Researcher: The site on Immunity protein 8 mixes exposed strand backbone and hydrophobic side chains with charged groups, so a binder must cover greasy surface without stranding polar atoms away from water. Our binder is a nanobody, numbered sequentially along its chain, as is the target.

Target sequence: MKANLKALWSDHFLLEEFAPPENDNFSLWIELSIGVHDEEGADYFRVQICTPEWLCKHQWVPELMRHTLLVRKYDLDEIQKTIIDYIDQCEGDDWMEIAQKLSRVFAWEYEDYQA

Starting nanobody: QVQLVESGGGLVQAGGSLRLSCAVSGRLSSSHLSGWFRQAPGKEREFVATIHQSDGKTLYADSVKGRFTISRDTAKNMVFLQMNSLKIEDTALYYCAVTRGIPLEVTSREGLYNYWGQGTQVTVSS

This is the structural model for those sequences.
Amino acid sequence: MKANLKALWSDHFLLEEFAPPENDNFSLWIELSIGVHDEEGADYFRVQICTPEWLCKHQWVPELMRHTLLVRKYDLDEIQKTIIDYIDQCEGDDWMEIAQKLSRVFAWEYEDYQA
Amino acid sequence: QVQLVESGGGLVQAGGSLRLSCAVSGRLSSSHLSGWFRQAPGKEREFVATIHQSDGKTLYADSVKGRFTISRDTAKNMVFLQMNSLKIEDTALYYCAVTRGIPLEVTSREGLYNYWGQGTQVTVSS
């Protein structure tokens, strides 16, 4: 059983039009719809796309970091390819197994963040 | 805000034709999908057809292939559903819907359509 990316978007920007003032200093959360290949169902995941310079300017206290894709610049094609390449590696016997592998990298909507 | 307004529903005899229209307002990705779904009384909402705005690729439900044609007018931000050879089982409330994000494929998946119209009634009589 394999997964594929069904869609991606941002709540704040049209991804094709995002143009950070500094190409090496930005952060952007991207929403992902990922489901079983050739099936209708999908779950929502999130990933933060950011640059090392952004982290240097905004991360002044220790934080455990998850669900982050580091890039040197905003390049939507490269971002999509990187995300798709990882999703293609996440095989399993059922959706739960696949979703758990995806959640190692992406923030899964059913991942328990509540204490 | 994205708003969708359907029109063109009505009463039509079996074997007849009807053209539905959907006016879309607001900012959307140039790559979004615009689709039609329908819901008959007491049934689940089902996919009818969708069209990719930038390249015109389409997907149809098997039950409407060859009878319905989806089209778009990108200059006017409108989507149309030409329904020919109508059957009694086509009776339903027809919804226009559009996707929020960048879809990687044309899809019948209802959950990817984030904005919905109020629906327009199509009634096919014998």
């Amino acid at each position: 059983m394999k997964a594929n990316l069904k869609a991606l978007w941002s709540d704040h920007f049209l991804l094709e039009e995002f143009a950070p003032p500094e190409n090496d200093n930005f952060s952007l959360w991207i929403e992902l719809s990922i489901g079983v290949h050739d099936e209708e169902g999908a779950d929502y995941f999130r990933v933060q796309i950011c640059t090392p310079e952004w982290l240097c300017k905004h991360q002044w206290v220790p934080e455990l970091m998850r669900h982050t894709l580091l890039v040197r610049k905003y390049d939507l094609d490269e971002i999509q390819k990187t995300i798709i390449d990882y999703i293609d590696q996440c095989e399993g016997d059922d959706w739960m197994e696949i979703a758990q592998k995806l959640s190692r990298v992406f923030a899964w909507e059913y991942e328990d963040y509540q204490a | 805000q994205v708003q969708l307004v359907e029109s063109g529903g009505g009463l039509v005899q079996a074997g007849g034709s009807l053209r539905l229209s959907c006016a879309v307002s607001g900012r959307l990705s140039s790559s979004h999908l615009s689709g039609w779904f329908r819901q008959a009384p007491g049934k689940e909402r089902e996919f009818v057809a969708t069209i990719h705005q930038s390249d015109g690729k389409t997907l149809y439900a098997d039950s409407v292939k060859g009878r319905f044609t989806i089209s778009r007018d990108t200059a006017k931000n409108m989507v149309f559903l030409q329904m020919n050879s109508l059957k009694i089982e086509d009776t339903a409330l027809y919804y226009c819907a559009v996707t929020r994000g960048i879809p990687l494929e044309v899809t019948s998946r209802e959950g990817l359509y984030n904005y919905w119209g109020q629906g327009t009634q199509v009634t096919v009589s014998s």

Modeller: All structures and binding effects here are model predictions, not experimental findings. At the start, the binder's CDR3 loop pairs its backbone with the target strand at Lys6 and Leu8, while CDR1 reaches target Glu16 and Glu17. Each mutant is compared with the parent, the best design so far.

Researcher: In CDR3, Ile102 makes the backbone hydrogen bond with target Leu8 and packs against Leu8, Leu15 and Glu16, while Ser108 hydrogen-bonds to target Glu40. Do I102Y and S108G together make the binder stick better?

Modeller: No, predicted binding is worse, and the parent stays. The mutant has no reliable pose. Tyrosine may be too bulky, or glycine may loosen the loop, but neither substitution can be blamed alone.

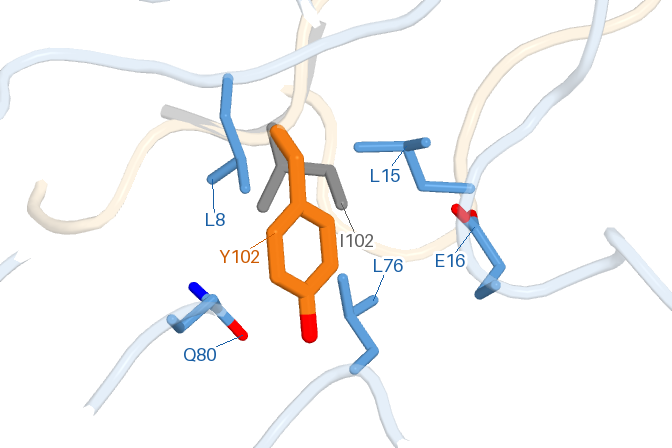
I102Y beside target Leu8, Leu15 and Glu16, with the old side chain gray, the new one orange and target residues blue. The close-ups each come from a single predicted structure, whose polar contacts are dashed; the text goes by what most predictions agree on, which may be fewer bonds.

Researcher: Arg100 in CDR3 lies against target Trp9 and Asp11, forming a salt bridge with the latter. Is R100K a tighter or a looser binder?

Modeller: Neither; predicted affinity roughly matches the parent's, so arginine stays. Lysine keeps the salt bridge and the Trp9 contact, which suggests that either long, positive side chain can do this job.

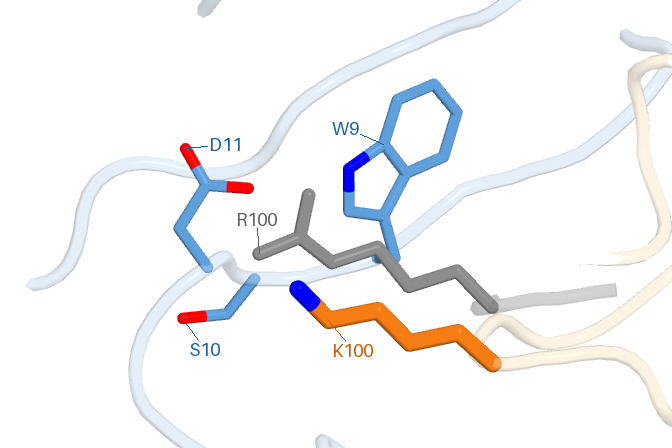
R100K with target Trp9, Ser10 and Asp11.

Researcher: Pro103 in CDR3 only grazes target Lys6 and Ala7. Does P103Y weaken or strengthen binding?

Modeller: It strengthens predicted binding greatly, and this mutant becomes the parent. Tyr103 rests on target Ala7, and binder Thr107 and the Ser108 backbone gain hydrogen bonds to target Glu40. The ring probably covers surface that proline left open, and removing proline's backbone constraint may let the loop settle better.

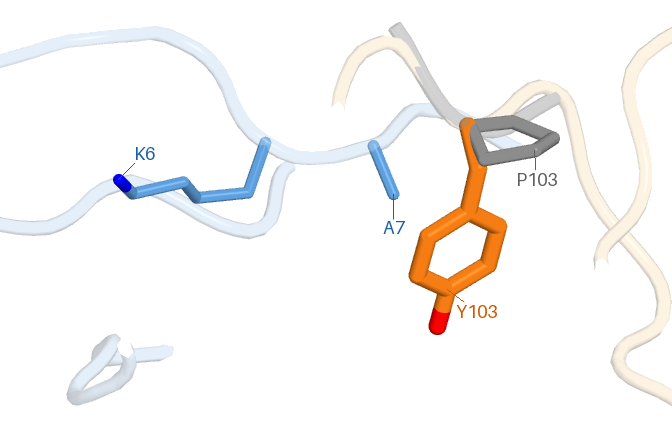
P103Y with target Lys6 and Ala7.

Researcher: Ser30 in CDR1 has only a glancing contact with target Glu16. Is S30A enhancing, neutral or detrimental?

Modeller: Neutral in the prediction, and it is not adopted. Alanine brushes Glu16 just as lightly, so the serine hydroxyl apparently contributes little.

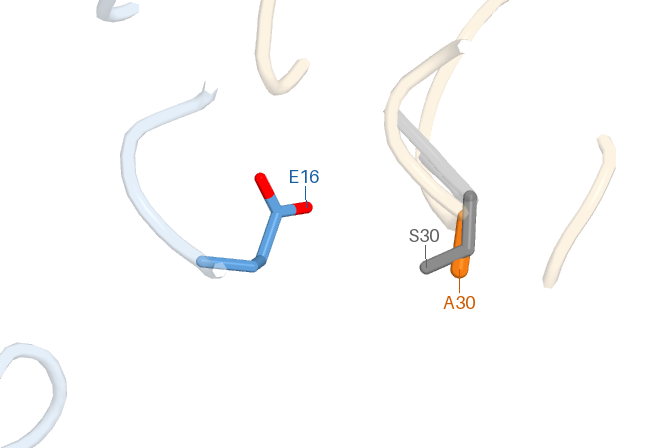
S30A with target Glu16.

Researcher: Thr107 in CDR3 now hydrogen-bonds to target Glu40. Good or bad for binding: T107R?

Modeller: Neither, as modelled, so threonine remains. Arginine lies against target Lys6 and Glu40 and hydrogen-bonds to the Glu40 backbone. It forms no salt bridge despite the nearby acid, and seems to trade one polar contact for another of similar worth.

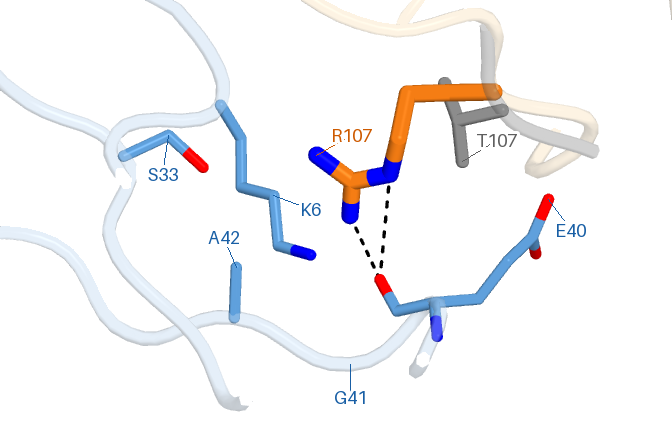
T107R with target Lys6, Glu40, Gly41 and Ala42.

Researcher: Leu104 in CDR3 packs against target Leu5 and Lys6 and pairs its backbone with Lys6. Does L104V improve the binder's hold?

Modeller: No, predicted binding is far worse, and leucine stays. Valine preserves the backbone bond and the Lys6 packing but loses Leu5. The shorter side chain probably cannot reach that hydrophobic partner, and backbone pairing does not make up for it.

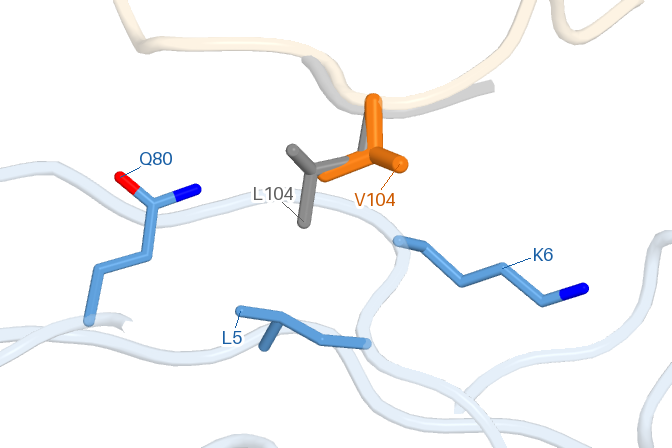
L104V with target Leu5, Lys6 and Gln80.

Researcher: Binder Ile102 still contacts target Leu8, Leu15 and Glu16. Is I102V tighter or looser than the parent?

Modeller: Looser, by prediction, so it is dropped. Valine keeps its backbone bond and packing with Leu8 but no longer packs against Leu15 or Glu16. Isoleucine's extra carbon appears to bridge from the target's strand to the neighbouring helix.

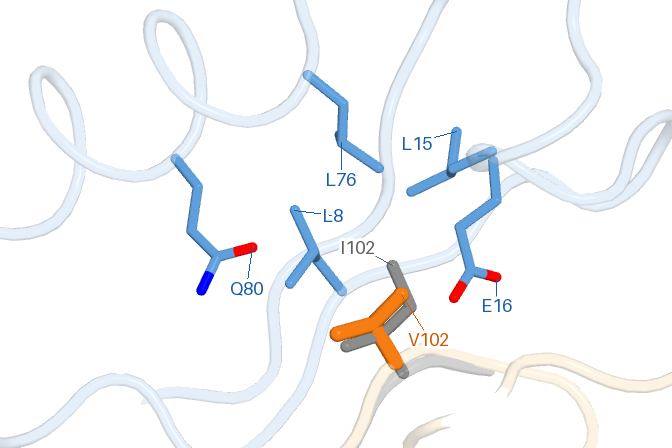
I102V with target Leu8, Leu15 and Glu16.

Researcher: Gly101 in CDR3 sits lightly against target Leu8 and Trp9. Does G101N weaken or strengthen the interaction?

Modeller: It is predicted to weaken it severely, and glycine is kept. Asparagine packs against Trp9, but binder Arg100 shifts from target Asp11 to Phe13 and Leu14, and binder Leu104 loses its packing on target Lys6. Glycine may provide clearance or a backbone shape that its neighbours need.

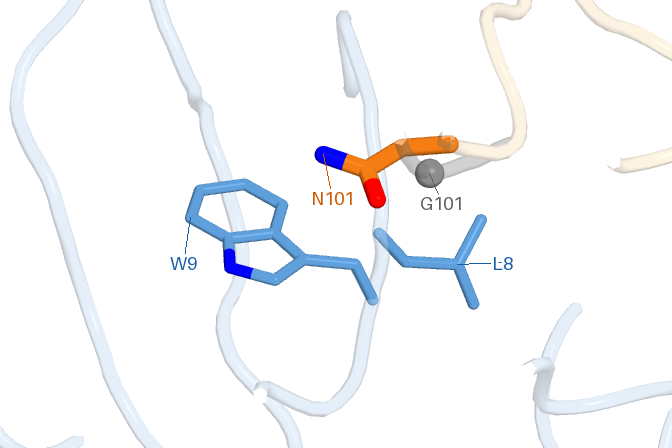
G101N with target Leu8 and Trp9.

Researcher: Back at binder Leu104, which lies on target Leu5 and Lys6, how would you classify L104D?

Modeller: Strongly detrimental in the prediction, leaving the parent unchanged. No trustworthy pose emerges. Aspartate might look like a partner for Lys6, but it is short and charged, and probably cannot replace the hydrophobic contact with Leu5 that valine also misses.

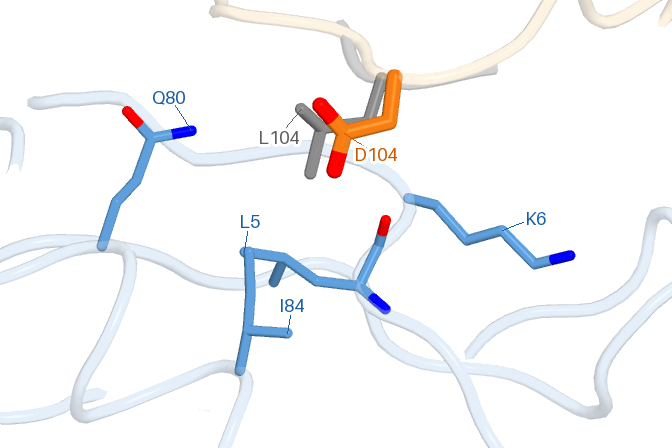
L104D with target Leu5, Lys6, Gln80 and Ile84.

Researcher: Arg27 in CDR1 forms a salt bridge with target Glu17. Is R27N good or bad for binding?

Modeller: Neither; computed binding is about level, and arginine stays. Asparagine hydrogen-bonds to Glu17 and touches target Leu14, while binder Arg109 gains a hydrogen bond to the backbone of target Ala42. These contacts may offset the salt bridge, which seems replaceable.

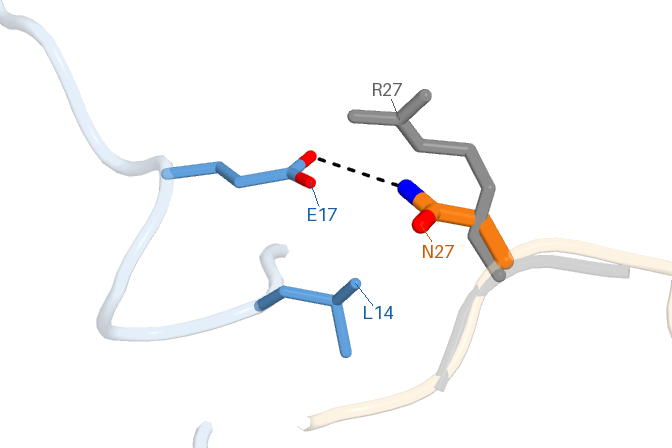
R27N with target Leu14 and Glu17.

Researcher: Starting from that same Arg27 salt bridge to target Glu17, does R27Y make the binder stick better?

Modeller: No, it is expected to bind worse and is set aside. Tyrosine hydrogen-bonds to Glu17 and packs against both Glu17 and target Leu14. Losing the charge cannot be the whole reason, since asparagine is tolerated, and the contacts do not explain the difference.

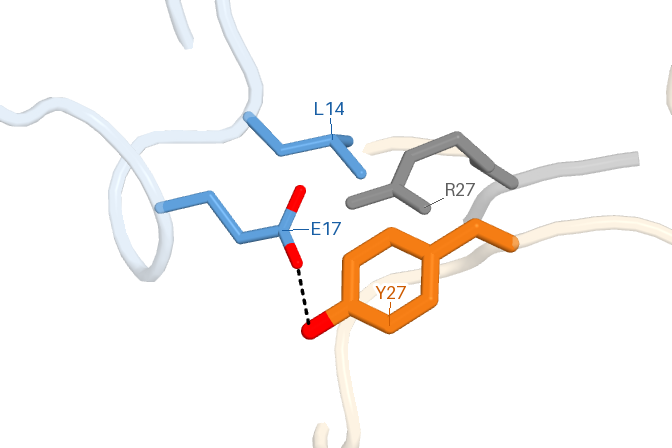
R27Y with target Leu14 and Glu17.

Researcher: What about I102N, where the binder's isoleucine spans target Leu8, Leu15 and Glu16: tighter or looser?

Modeller: Much looser in the prediction, so isoleucine remains. The complex has no dependable pose. Asparagine is fairly close in size, but placing its amide against two leucines would likely cost hydration with little in return.

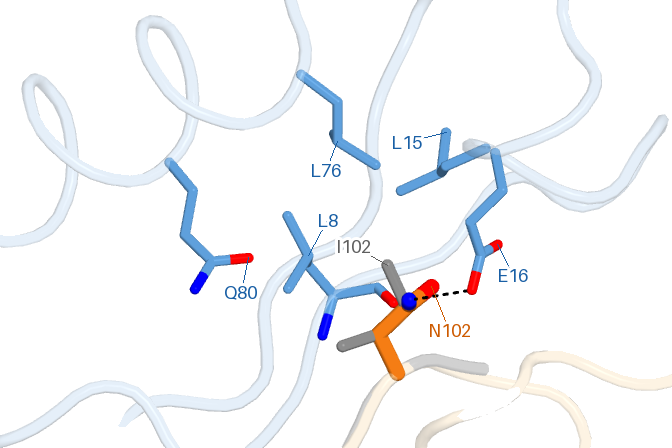
I102N with target Leu8, Leu15 and Glu16.

Researcher: In the parent's CDR3, Leu112 just brushes target Tyr44, and Asn114 has no lasting target contact. Do L112E and N114D together weaken or strengthen binding?

Modeller: They strengthen predicted binding, and both enter the parent. Glu112 lightly touches target Ser33, Ala42 and Tyr44, while Asp114 still has no stable partner. Such sparse contacts do not explain the gain. The added negative charge might affect the loop's conformation, but neither substitution can take the credit separately.

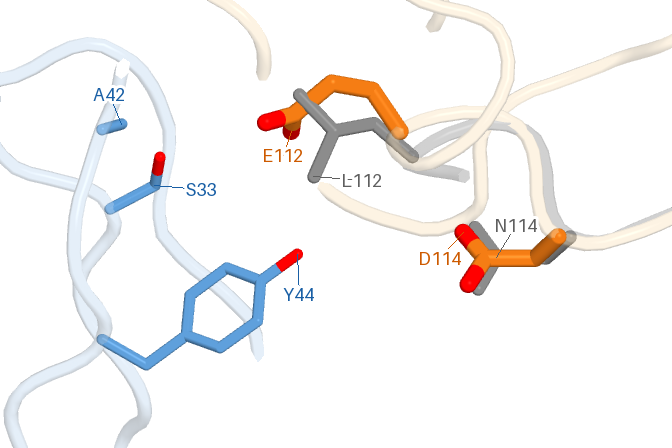
L112E and N114D with target Ser33, Ala42 and Tyr44.

Researcher: In this parent, binder Arg100 hydrogen-bonds to the backbone of target Asp11. Is R100W enhancing, neutral or detrimental?

Modeller: Enhancing, as computed, and it is carried forward. Tryptophan packs against target Trp9, Phe13 and Leu14 and hydrogen-bonds to the Ser10 backbone. Its broad ring probably covers this hydrophobic patch better than arginine or lysine can, while its ring NH still offers a hydrogen-bond donor.

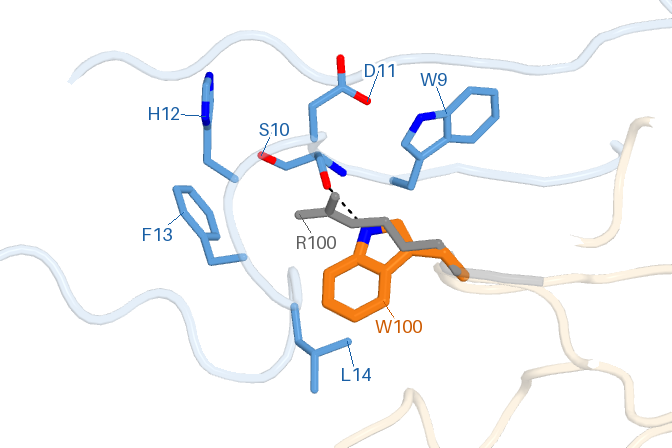
R100W with target Trp9, Ser10, Phe13 and Leu14.

Researcher: Leu28 in CDR1 makes only slight contact with target Leu14. Good or bad: L28D?

Modeller: Very bad for predicted binding, so leucine stays. Aspartate sits marginally against target Glu17. Binder Arg27 loses its salt bridge there, although binder Ser31 gains a hydrogen bond to target Glu16. Since R27N gives up that bridge harmlessly, the likelier cause is repulsion from these glutamates or a rearranged CDR1.

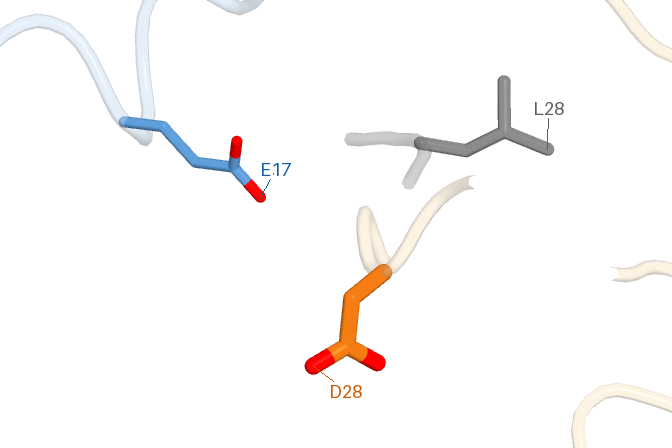
L28D with target Glu17, the old binder laid onto the new pose.

Researcher: Binder Gly101 still only skims target Leu8 and Trp9. Does G101F give a better grip?

Modeller: No, the predicted grip is far worse, and glycine stays. The mutant cannot be placed with confidence. Both a polar and an aromatic replacement fare badly, which points to a need for glycine's small size or backbone freedom.

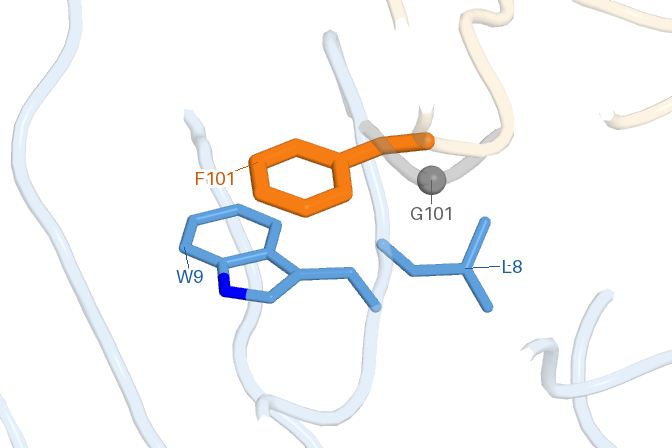
G101F with target Leu8 and Trp9.

Researcher: Binder Ile102 covers target Leu8, Leu15 and Glu16, and Leu104 covers Leu5 and Lys6. With I102L and L104F together, is the mutant tighter or looser?

Modeller: Looser, as modelled, and neither is kept. Both backbone bonds survive, and Phe104 spreads across target Leu5, Lys6, Ala7 and Leu8, but Leu102 packs only against Leu8. Losing Leu15 and Glu16 echoes I102V and may be the cause, though the effect of phenylalanine alone is unknown.

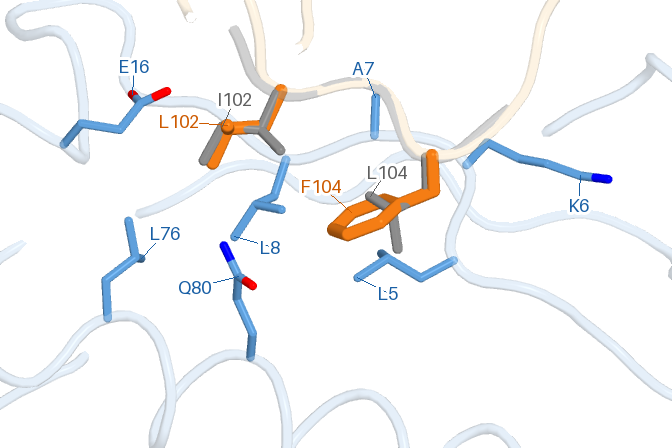
I102L and L104F with target Leu5, Lys6, Ala7, Leu8 and Glu16.

Researcher: With Trp100, Glu112 and Asp114 now in the binder, and Ile102 still against target Leu8, Leu15 and Glu16, does I102V weaken or strengthen binding?

Modeller: It weakens predicted binding again, and the parent stands. Valine once more retains only Leu8, so the gains elsewhere apparently do not remove the need to reach the helix.

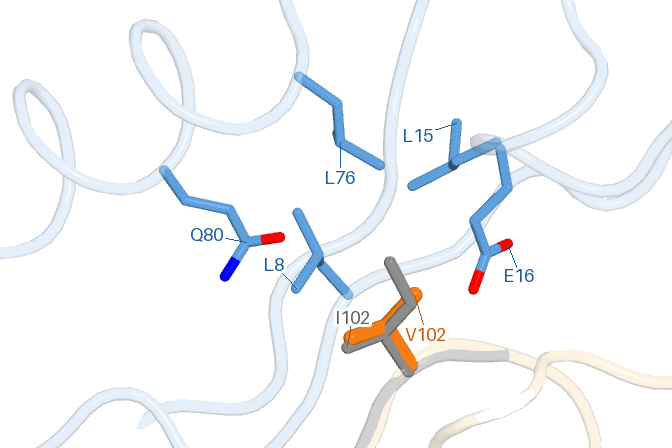
I102V in the later parent, with target Leu8, Leu15 and Glu16.

Researcher: Which design is best overall?

Modeller: The one carrying R100W, P103Y, L112E and N114D. It is predicted to bind far better than the start, with a confidently modelled interface in which binder Glu112 hydrogen-bonds to target Tyr44.

Final nanobody: QVQLVESGGGLVQAGGSLRLSCAVSGRLSSSHLSGWFRQAPGKEREFVATIHQSDGKTLYADSVKGRFTISRDTAKNMVFLQMNSLKIEDTALYYCAVTWGIYLEVTSREGEYDYWGQGTQVTVSS

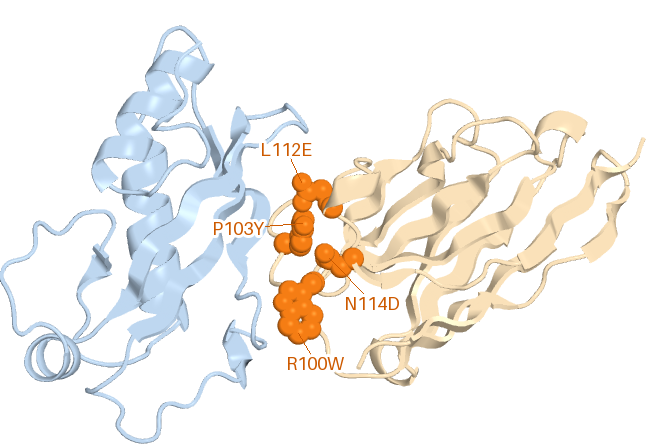
The whole final complex, with the target pale blue, the binder pale orange and side chains that differ from the start as orange spheres.

Researcher: So what does this target want from a binder?

Modeller: The predictions favor a CDR3 that pairs its backbone with target Lys6 and Leu8 and supports that pairing with well-fitted side chains. On the binder, that means tryptophan at 100 over the target's Trp9, Phe13 and Leu14, glycine at 101, isoleucine at 102 reaching target Leu15 and Glu16, tyrosine at 103 on target Ala7, and leucine at 104 reaching target Leu5.

Polar contacts surround this core: binder Glu105 meets target Lys6, binder residues 107 to 109 meet target Glu40, and CDR1 meets target Glu16 and Glu17. Binder positions 27, 30 and 107 each tolerate a substitution without predicted gain, and the acidic residues at 112 and 114 are supported only as a pair.

The predictions argue against adding a side chain at binder position 101, shortening 102 or 104 or making them polar, and placing aspartate at 28 or tyrosine at 27. They favor shape and chemistry matched to each patch, since extra contact alone does not ensure a better design.